The target is an OmpH family outer membrane protein from Bacteroidota. Its binding site is an extended, almost entirely helical surface, where patches of leucine, valine and tyrosine lie among glutamines, threonines and charged side chains.

Target sequence: MKKTLVLTFGLMLTLAFSSFAQKFGYTNSVALLSELAEVKQADSDLKAFQTQLTKRGQEMVKELQDKAAELDRKKELGTIAPKVYQEQAAQLQADEAAIGEYEKEVYDKLAKKREELYKPILEKVNTAMQDVAKENGYLLVFDASTQVLLYAHESLDVTNLVKAKLGIQTTTSGGGQ

The starting design is a helical minibinder of 68 residues: SIKEIVIKLLKHLYMSYAIMIGNLEELLAAASASPKDEEKMKELKEDIEEFKELAEETAKKIRELEAQ

Co-folded model of the target and the binder:
Amino acid sequence: MKKTLVLTFGLMLTLAFSSFAQKFGYTNSVALLSELAEVKQADSDLKAFQTQLTKRGQEMVKELQDKAAELDRKKELGTIAPKVYQEQAAQLQADEAAIGEYEKEVYDKLAKKREELYKPILEKVNTAMQDVAKENGYLLVFDASTQVLLYAHESLDVTNLVKAKLGIQTTTSGGGQ
Amino acid sequence: SIKEIVIKLLKHLYMSYAIMIGNLEELLAAASASPKDEEKMKELKEDIEEFKELAEETAKKIRELEAQ
């Protein structure tokens, strides 16, 4: 009788310890990013910024087109001294080269703007993945976008948990709105 | 020469129209997604067509000047 009670108590203790099984998960950070409203907004903002800078370049071109046409008109009418014509033609060439330099600056500004818009979003997704892991007792969570996984069972996919943390609506299977 | 400068300016302008068309086509695709924004789609389609006409006109001018 007393040995039976010791065995029963010992079995209850071993069952309690079995609840500490290691827990692994995976998700795809690139796929998560593609579904975020913040990423769609950042894409729109980057396109708007590119459009703004491109329109400024178009204004520079149109201004020089007008100057070139006026210079040609003065030459045809004989109303401009040859030396003044040469000086104004040289200025037009320099101003056209400045448009080329402006376009290089646009490229650099777009790269900086992209980093500014996307960096905080990447940090948010990374934090959400870490929070899901900690809150749900995962030992490791792998990012499938890094291609380190040859196989993982669907039951280890934590994408819906991460989407819920990020406020992305998920499609429920089998159940509801 | 002035002709060479004018050709370079036209090439800058053509490229800017091509960039604007690409941006507007991406906005049109977004406006076409659910839920659709029919008024926005109409506006974008009209803008795209306008810039396509400007790009074609500019390309024609470039070809004419380069053929001289």

Every structure and outcome described here is the judgment of a computer model, and none has been measured in a laboratory.

At the start, the binder meets the target through helix 1. Binder I2 rests against target L71 and Y85, I5 against target L92 and Q93, and K8, L9 and H12 gather around target E96. Further along, binder L13 and S16 meet target Q58, and M20 reaches target T51 and T54. Each mutant is made from the best design so far, called the template, and is compared with it. Swaps are always in the binder, and target residues are labelled as such.

L9->Y + E26->D is predicted to impair binding severely. In the template, L9 of helix 1 fits among target L64, Q65 and E96, while E26, further along that helix, has no lasting partner. The model cannot place the mutant reliably, so there are no new contacts to read. A tyrosine may be too large for the space that leucine fills, though the effects of the two swaps cannot be separated.

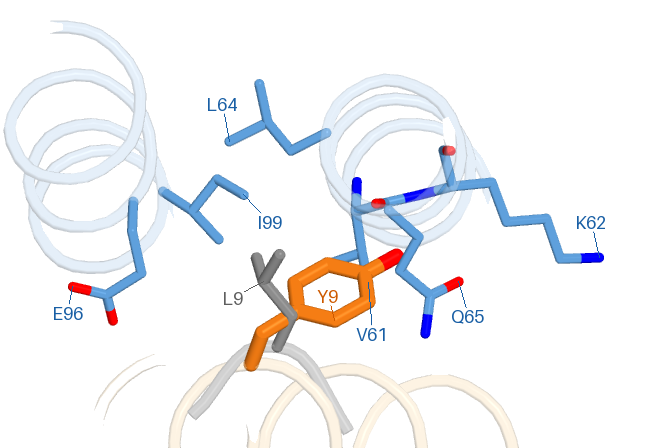
L9->Y is laid onto the template's pose, with the old side chain in gray, the new one in orange and target residues, including L64, Q65 and E96, in blue. Here and below, any dashes link polar atoms that lie close in one sampled model; the text follows the consensus of the predictions, so the two can differ.

I2->Y + K8->H makes the design far less likely to bind, by the model. Both positions lie early in helix 1, where I2 touches target L71 and Y85 and K8 lies against target E96. No dependable arrangement emerges for the mutant. Tyrosine could crowd the tip of the helix, and histidine, shorter than lysine and mostly neutral, could be a poorer neighbour for a glutamate.

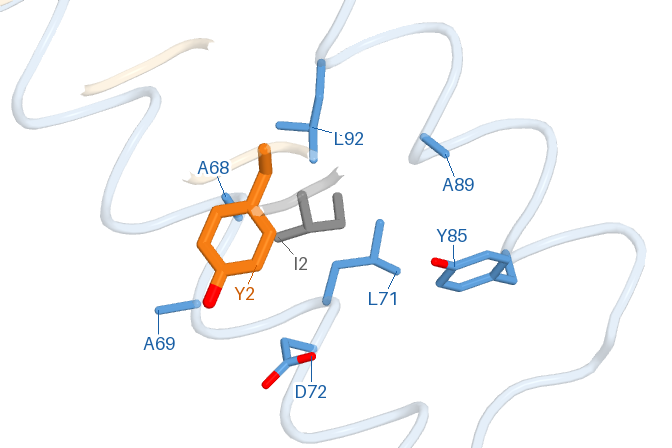
I2->Y is shown among target residues including L71, Y85 and A89.

K8->R + M20->K is predicted to impair binding. Arginine keeps the contact with target E96 and adds a salt bridge to it. At position 20, methionine's contacts with target T51 and T54 give way to a lysine that hydrogen bonds to target Q50. The lost nonpolar contact is the likelier cost, and the new polar bonds evidently do not guarantee a better design.

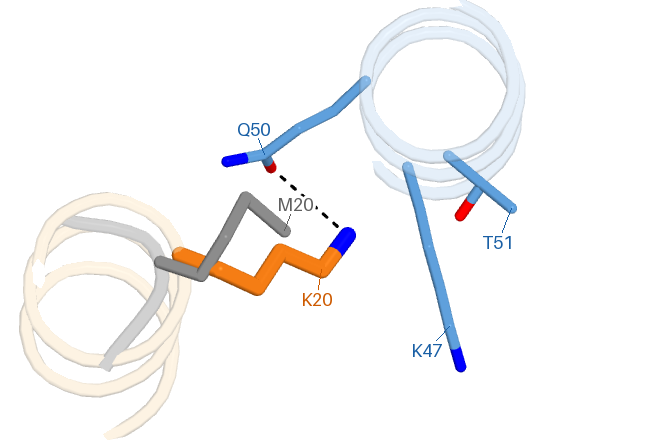
M20->K appears beside target K47, Q50 and T51, with the old binder laid onto the new pose.

With L13->R + D37->N, binding is predicted to improve. L13 simply leaned on target Q58, whereas the longer arginine hydrogen bonds to target Q58 and Q65 and lies against target V61. In the binder's loop, D37 had no regular partner, and N37 hydrogen bonds to target S34. Elsewhere, E26 gains a salt bridge with target R114, the backbone of I19 bonds to target Q50, and M20 exchanges target T54 for Q50. Either swap could be responsible, and both enter the template.

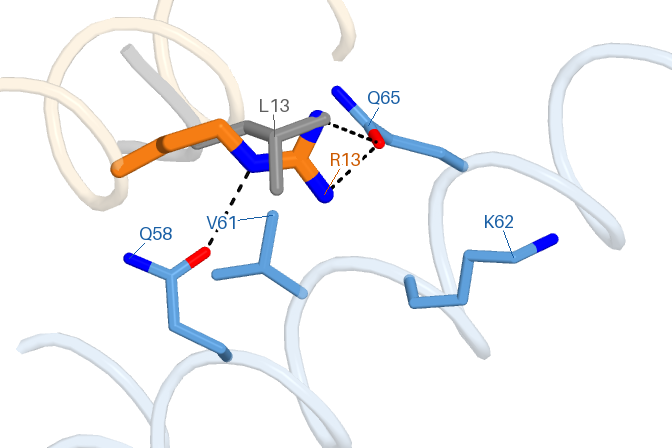
L13->R is shown with target Q58, V61, K62 and Q65.

The mutant H12->L + A33->W is much less likely to bind, by the model, which finds no convincing way to seat it. H12 hydrogen bonded to target E96 and E103 and touched target I99, and a leucine side chain cannot make such bonds. A33, at the end of helix 1, sat against target V30 and A31, where tryptophan may not fit. Lost bonds, crowding or both could explain the result.

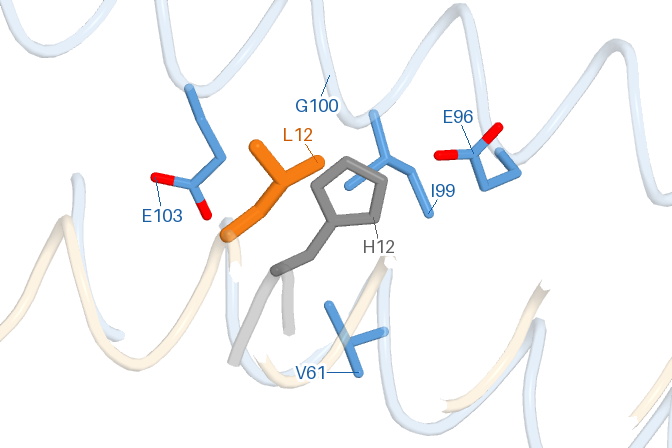
H12->L is shown near target E96, I99, G100 and E103.

For K8->H + N23->H, the prediction is sharply impaired binding. K8 lay along target E96, and N23, also in helix 1, hydrogen bonded to target Q50 and R114. The mutant's placement is uncertain, but a histidine ring may fail to reproduce the bonding geometry of the asparagine amide. K8->H has now appeared in two heavy losses, which makes it suspect, although each time it had a companion.

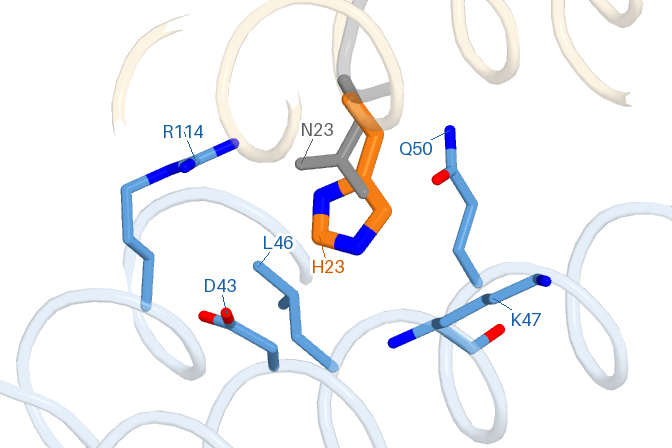
N23->H is laid onto the template's pose near target L46, Q50 and R114.

Y17->L + L24->Y is predicted to impair binding. Within helix 1, Y17 reached target Q58, and the shorter leucine keeps no consistent contact. Y24 touches target K47 just as L24 did, so its ring finds no additional partner. M20 and L27 pick up target T54 and K47, respectively, but R13 loses target V61 and Q65, and S16 loses its bond to target Q58. This pattern suggests a loosening around the middle of the helix.

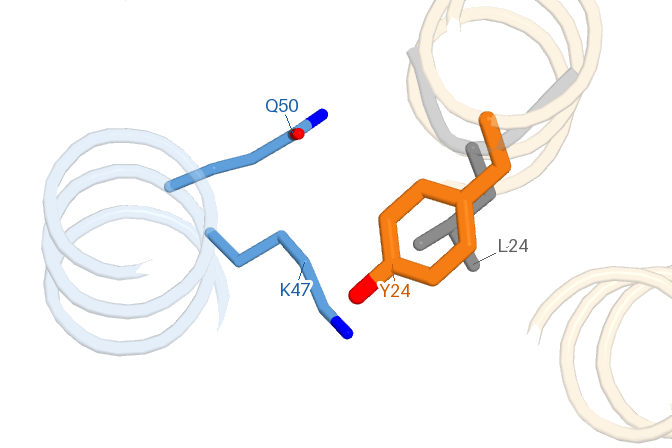
L24->Y is shown beside target K47 and Q50.

S16->H + M20->H leaves the design far less likely to bind, by the model. The template's S16 hydrogen bonds to target Q58, and M20, one turn along, touches target Q50. The mutant has no trustworthy predicted position. Perhaps two rigid, polar rings on the same helical face fit poorly where a small serine and a flexible methionine sat.

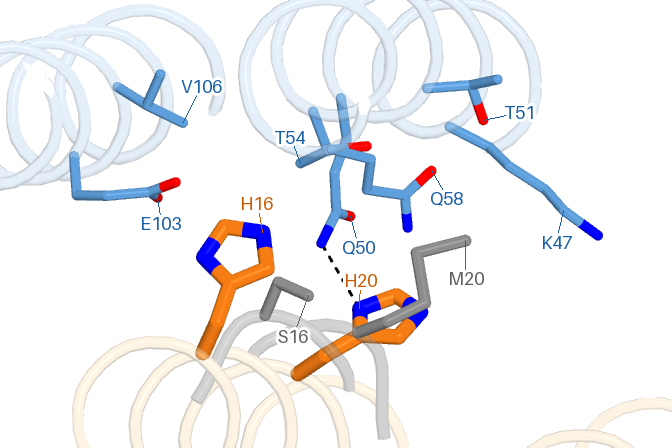
S16->H + M20->H is shown with target residues including Q50, T54, Q58 and E103.

S16->I + F51->Y makes the design more likely to bind, by the model. Position 16 gives up its hydrogen bond to target Q58 and instead settles against target Y102 and E103, whose ring and side-chain carbons can suit a nonpolar neighbour. In helix 2, F51 made no persistent contact, while Y51, with its added hydroxyl, touches and hydrogen bonds to target T54. Nearby contacts shift too, with H12 meeting target G100 and R13 losing its bond to target Q65. Both swaps plausibly contribute, and both are carried forward.

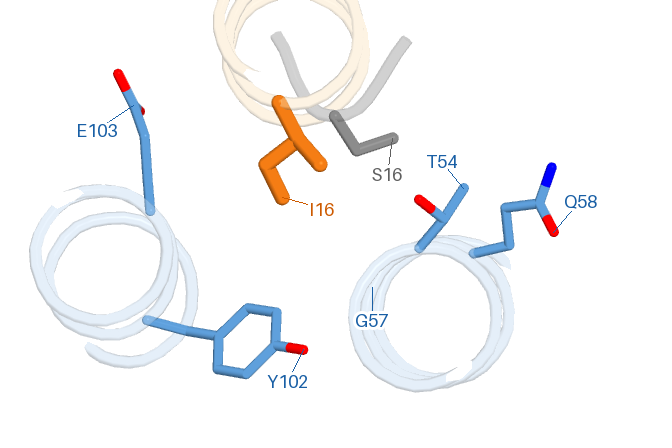
S16->I is shown with target G57, Q58, Y102 and E103.

I16->L + K36->F is predicted to leave binding essentially unchanged. Leucine keeps isoleucine's contacts with target Y102 and E103 and adds target G57. In the loop, K36 sat near the like charge of target K163, whereas F36 rests on target A31. These apparent gains bring no net benefit, and the contacts do not show why. Position 16 may accept either aliphatic side chain, but the template keeps I16 and K36.

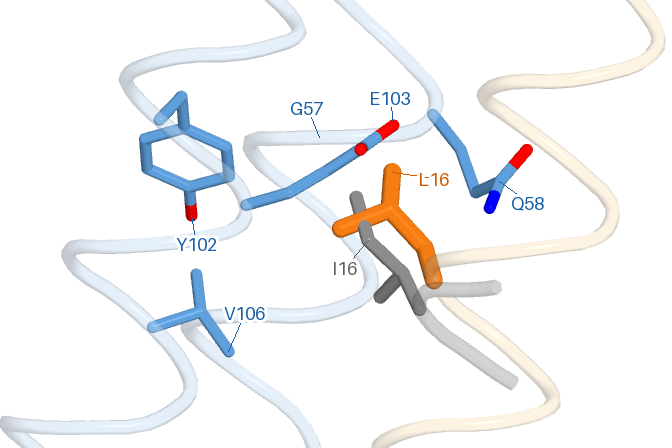
I16->L is shown among target residues including G57, Y102 and E103.

With I2->Y + E43->H, the model predicts greatly impaired binding and cannot settle on a complex. In this template, I2 sits among target A68, D72 and A89, while E43 in helix 2 only grazes target K47. Both mutants carrying Y2 have fared very badly, which suggests limited room for a ring there, although the swap is not tested alone.

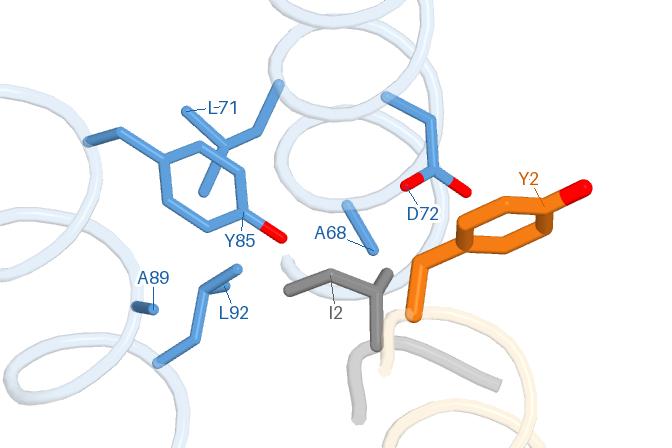
I2->Y is laid onto the template's pose near target A68, L71, D72 and A89.

R13->L + K36->W is predicted to improve binding. Returning to leucine at position 13 removes a hydrogen bond to the backbone of target Q58 but preserves contact with target Q58 and V61. Tryptophan lies against target N28 and A31 and removes the positive charge near target K163. Charge relief may not be the whole explanation, since the F36 mutant offered it without a net gain. The broader ring, the leucine or both may matter. The two swaps join the template, so the earlier arginine proves dispensable here.

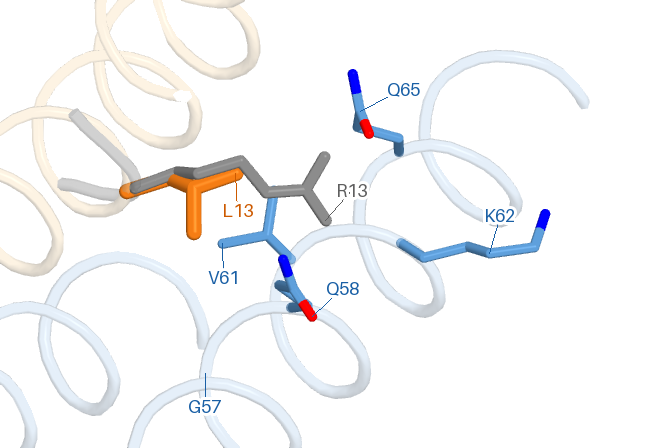
R13->L is shown beside target Q58, V61 and Q65.

By the model, N37->Y + D47->V is far less likely to bind. N37 by now only brushes target S34, and tyrosine adds contact with target V30 and a bond to the backbone of target S34. In helix 2, D47 formed a salt bridge with target K47, which valine hardly reaches. Binder E43 takes over that bridge, and I5 loses target L92. These modest changes do not readily explain so large a drop.

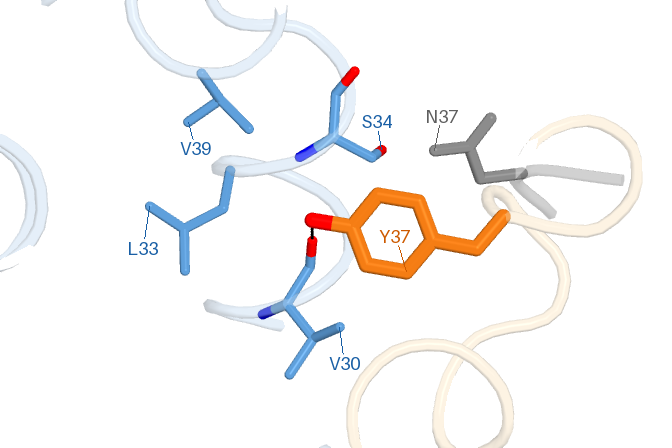
N37->Y is shown with target V30, L33, S34 and V39.

N23->Y + D47->I is about as likely to bind as the template, by the model. Position 23 trades its hydrogen bond to target Q50 for contact with target Y107, keeping target L110. I47 lies against target K47 in place of the salt bridge. E26 switches from target R114 to a hydrogen bond with target Y107, and I19 and M20 both gain target V106. New nonpolar contact may offset the lost polar bonds, and the D47 bridge appears not to be essential. Neither swap is kept.

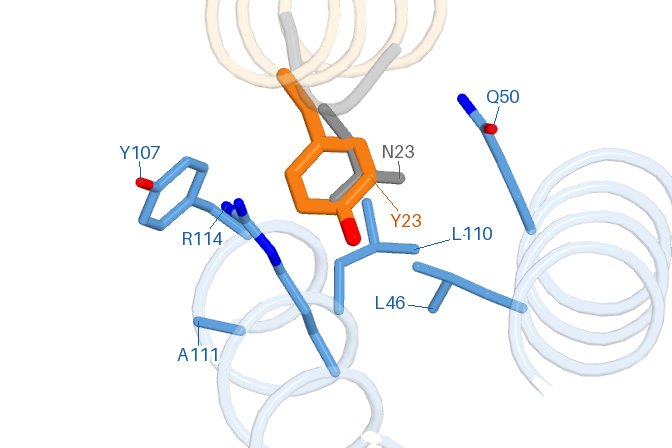
N23->Y is shown near target Q50, Y107, L110 and R114.

M20->K + W36->G is predicted to impair binding. M20 nestled among target Q50, L53, T54 and L110, whereas lysine retains only target Q50 and hydrogen bonds to target T51. Glycine has no side chain to replace tryptophan on target N28 and A31, and Y51 also loses target T54. Both swaps remove packing, and this second setback with K20 suggests that a charge suits that partly nonpolar patch poorly. The template stands.

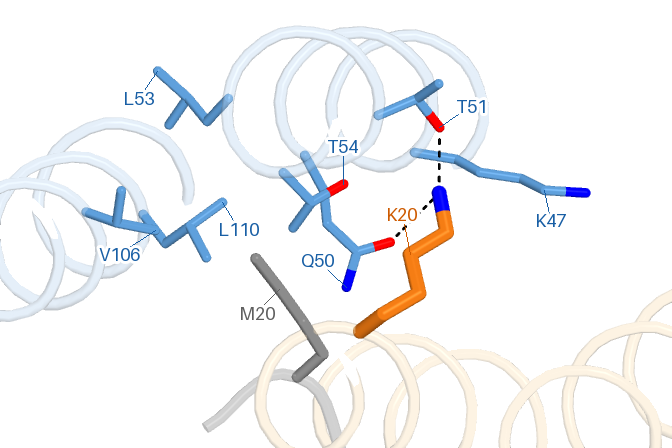
M20->K is shown among target residues including Q50, T51, L53, T54 and L110.

The best design of the series carries S16->I + K36->W + D37->N + F51->Y relative to the start. It is far more likely to bind than the starting design, by the model, and its interface is predicted with confidence.

Final sequence: SIKEIVIKLLKHLYMIYAIMIGNLEELLAAASASPWNEEKMKELKEDIEEYKELAEETAKKIRELEAQ

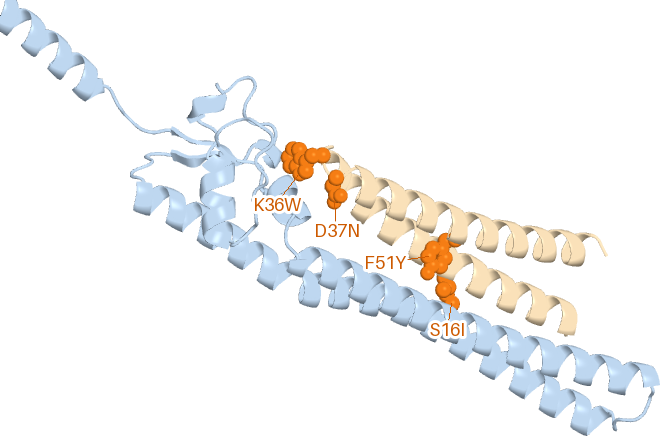
The whole final complex is shown with the target in pale blue, the binder in pale orange and the side chains that differ from the start as orange spheres.

Against this target, the predictions favor a long helix of mostly aliphatic contacts, with polar groups placed opposite the target's charges and amides. Binder I2, I5 and L9 cover the region around target L71, L92 and L64, while K8 lies beside target E96 and H12 hydrogen bonds to target E96 and E103. In the middle, the favored side chains are leucine at 13, isoleucine or leucine at 16 against target Y102, tyrosine at 17 for target Q58, and methionine at 20 against target L53 and L110. Beyond helix 1, the best design uses a broad aromatic ring at 36 on target N28 and A31, and a tyrosine at 51 to reach target T54. Positions 23 and 47 serve about equally as a polar pair or as a more hydrophobic one.

The predictions disfavor designs with tyrosine at 2 or 9, leucine at 12 or 17, lysine at 20, or histidine at 8, 16, 20 or 23. Large rings at 24, 33 or 37, glycine at 36 and valine at 47 also appear only in poorer mutants. Because the swaps all come in pairs, each of these preferences is an inference, and the warnings are firmest where they recur: Y2, H8 and K20.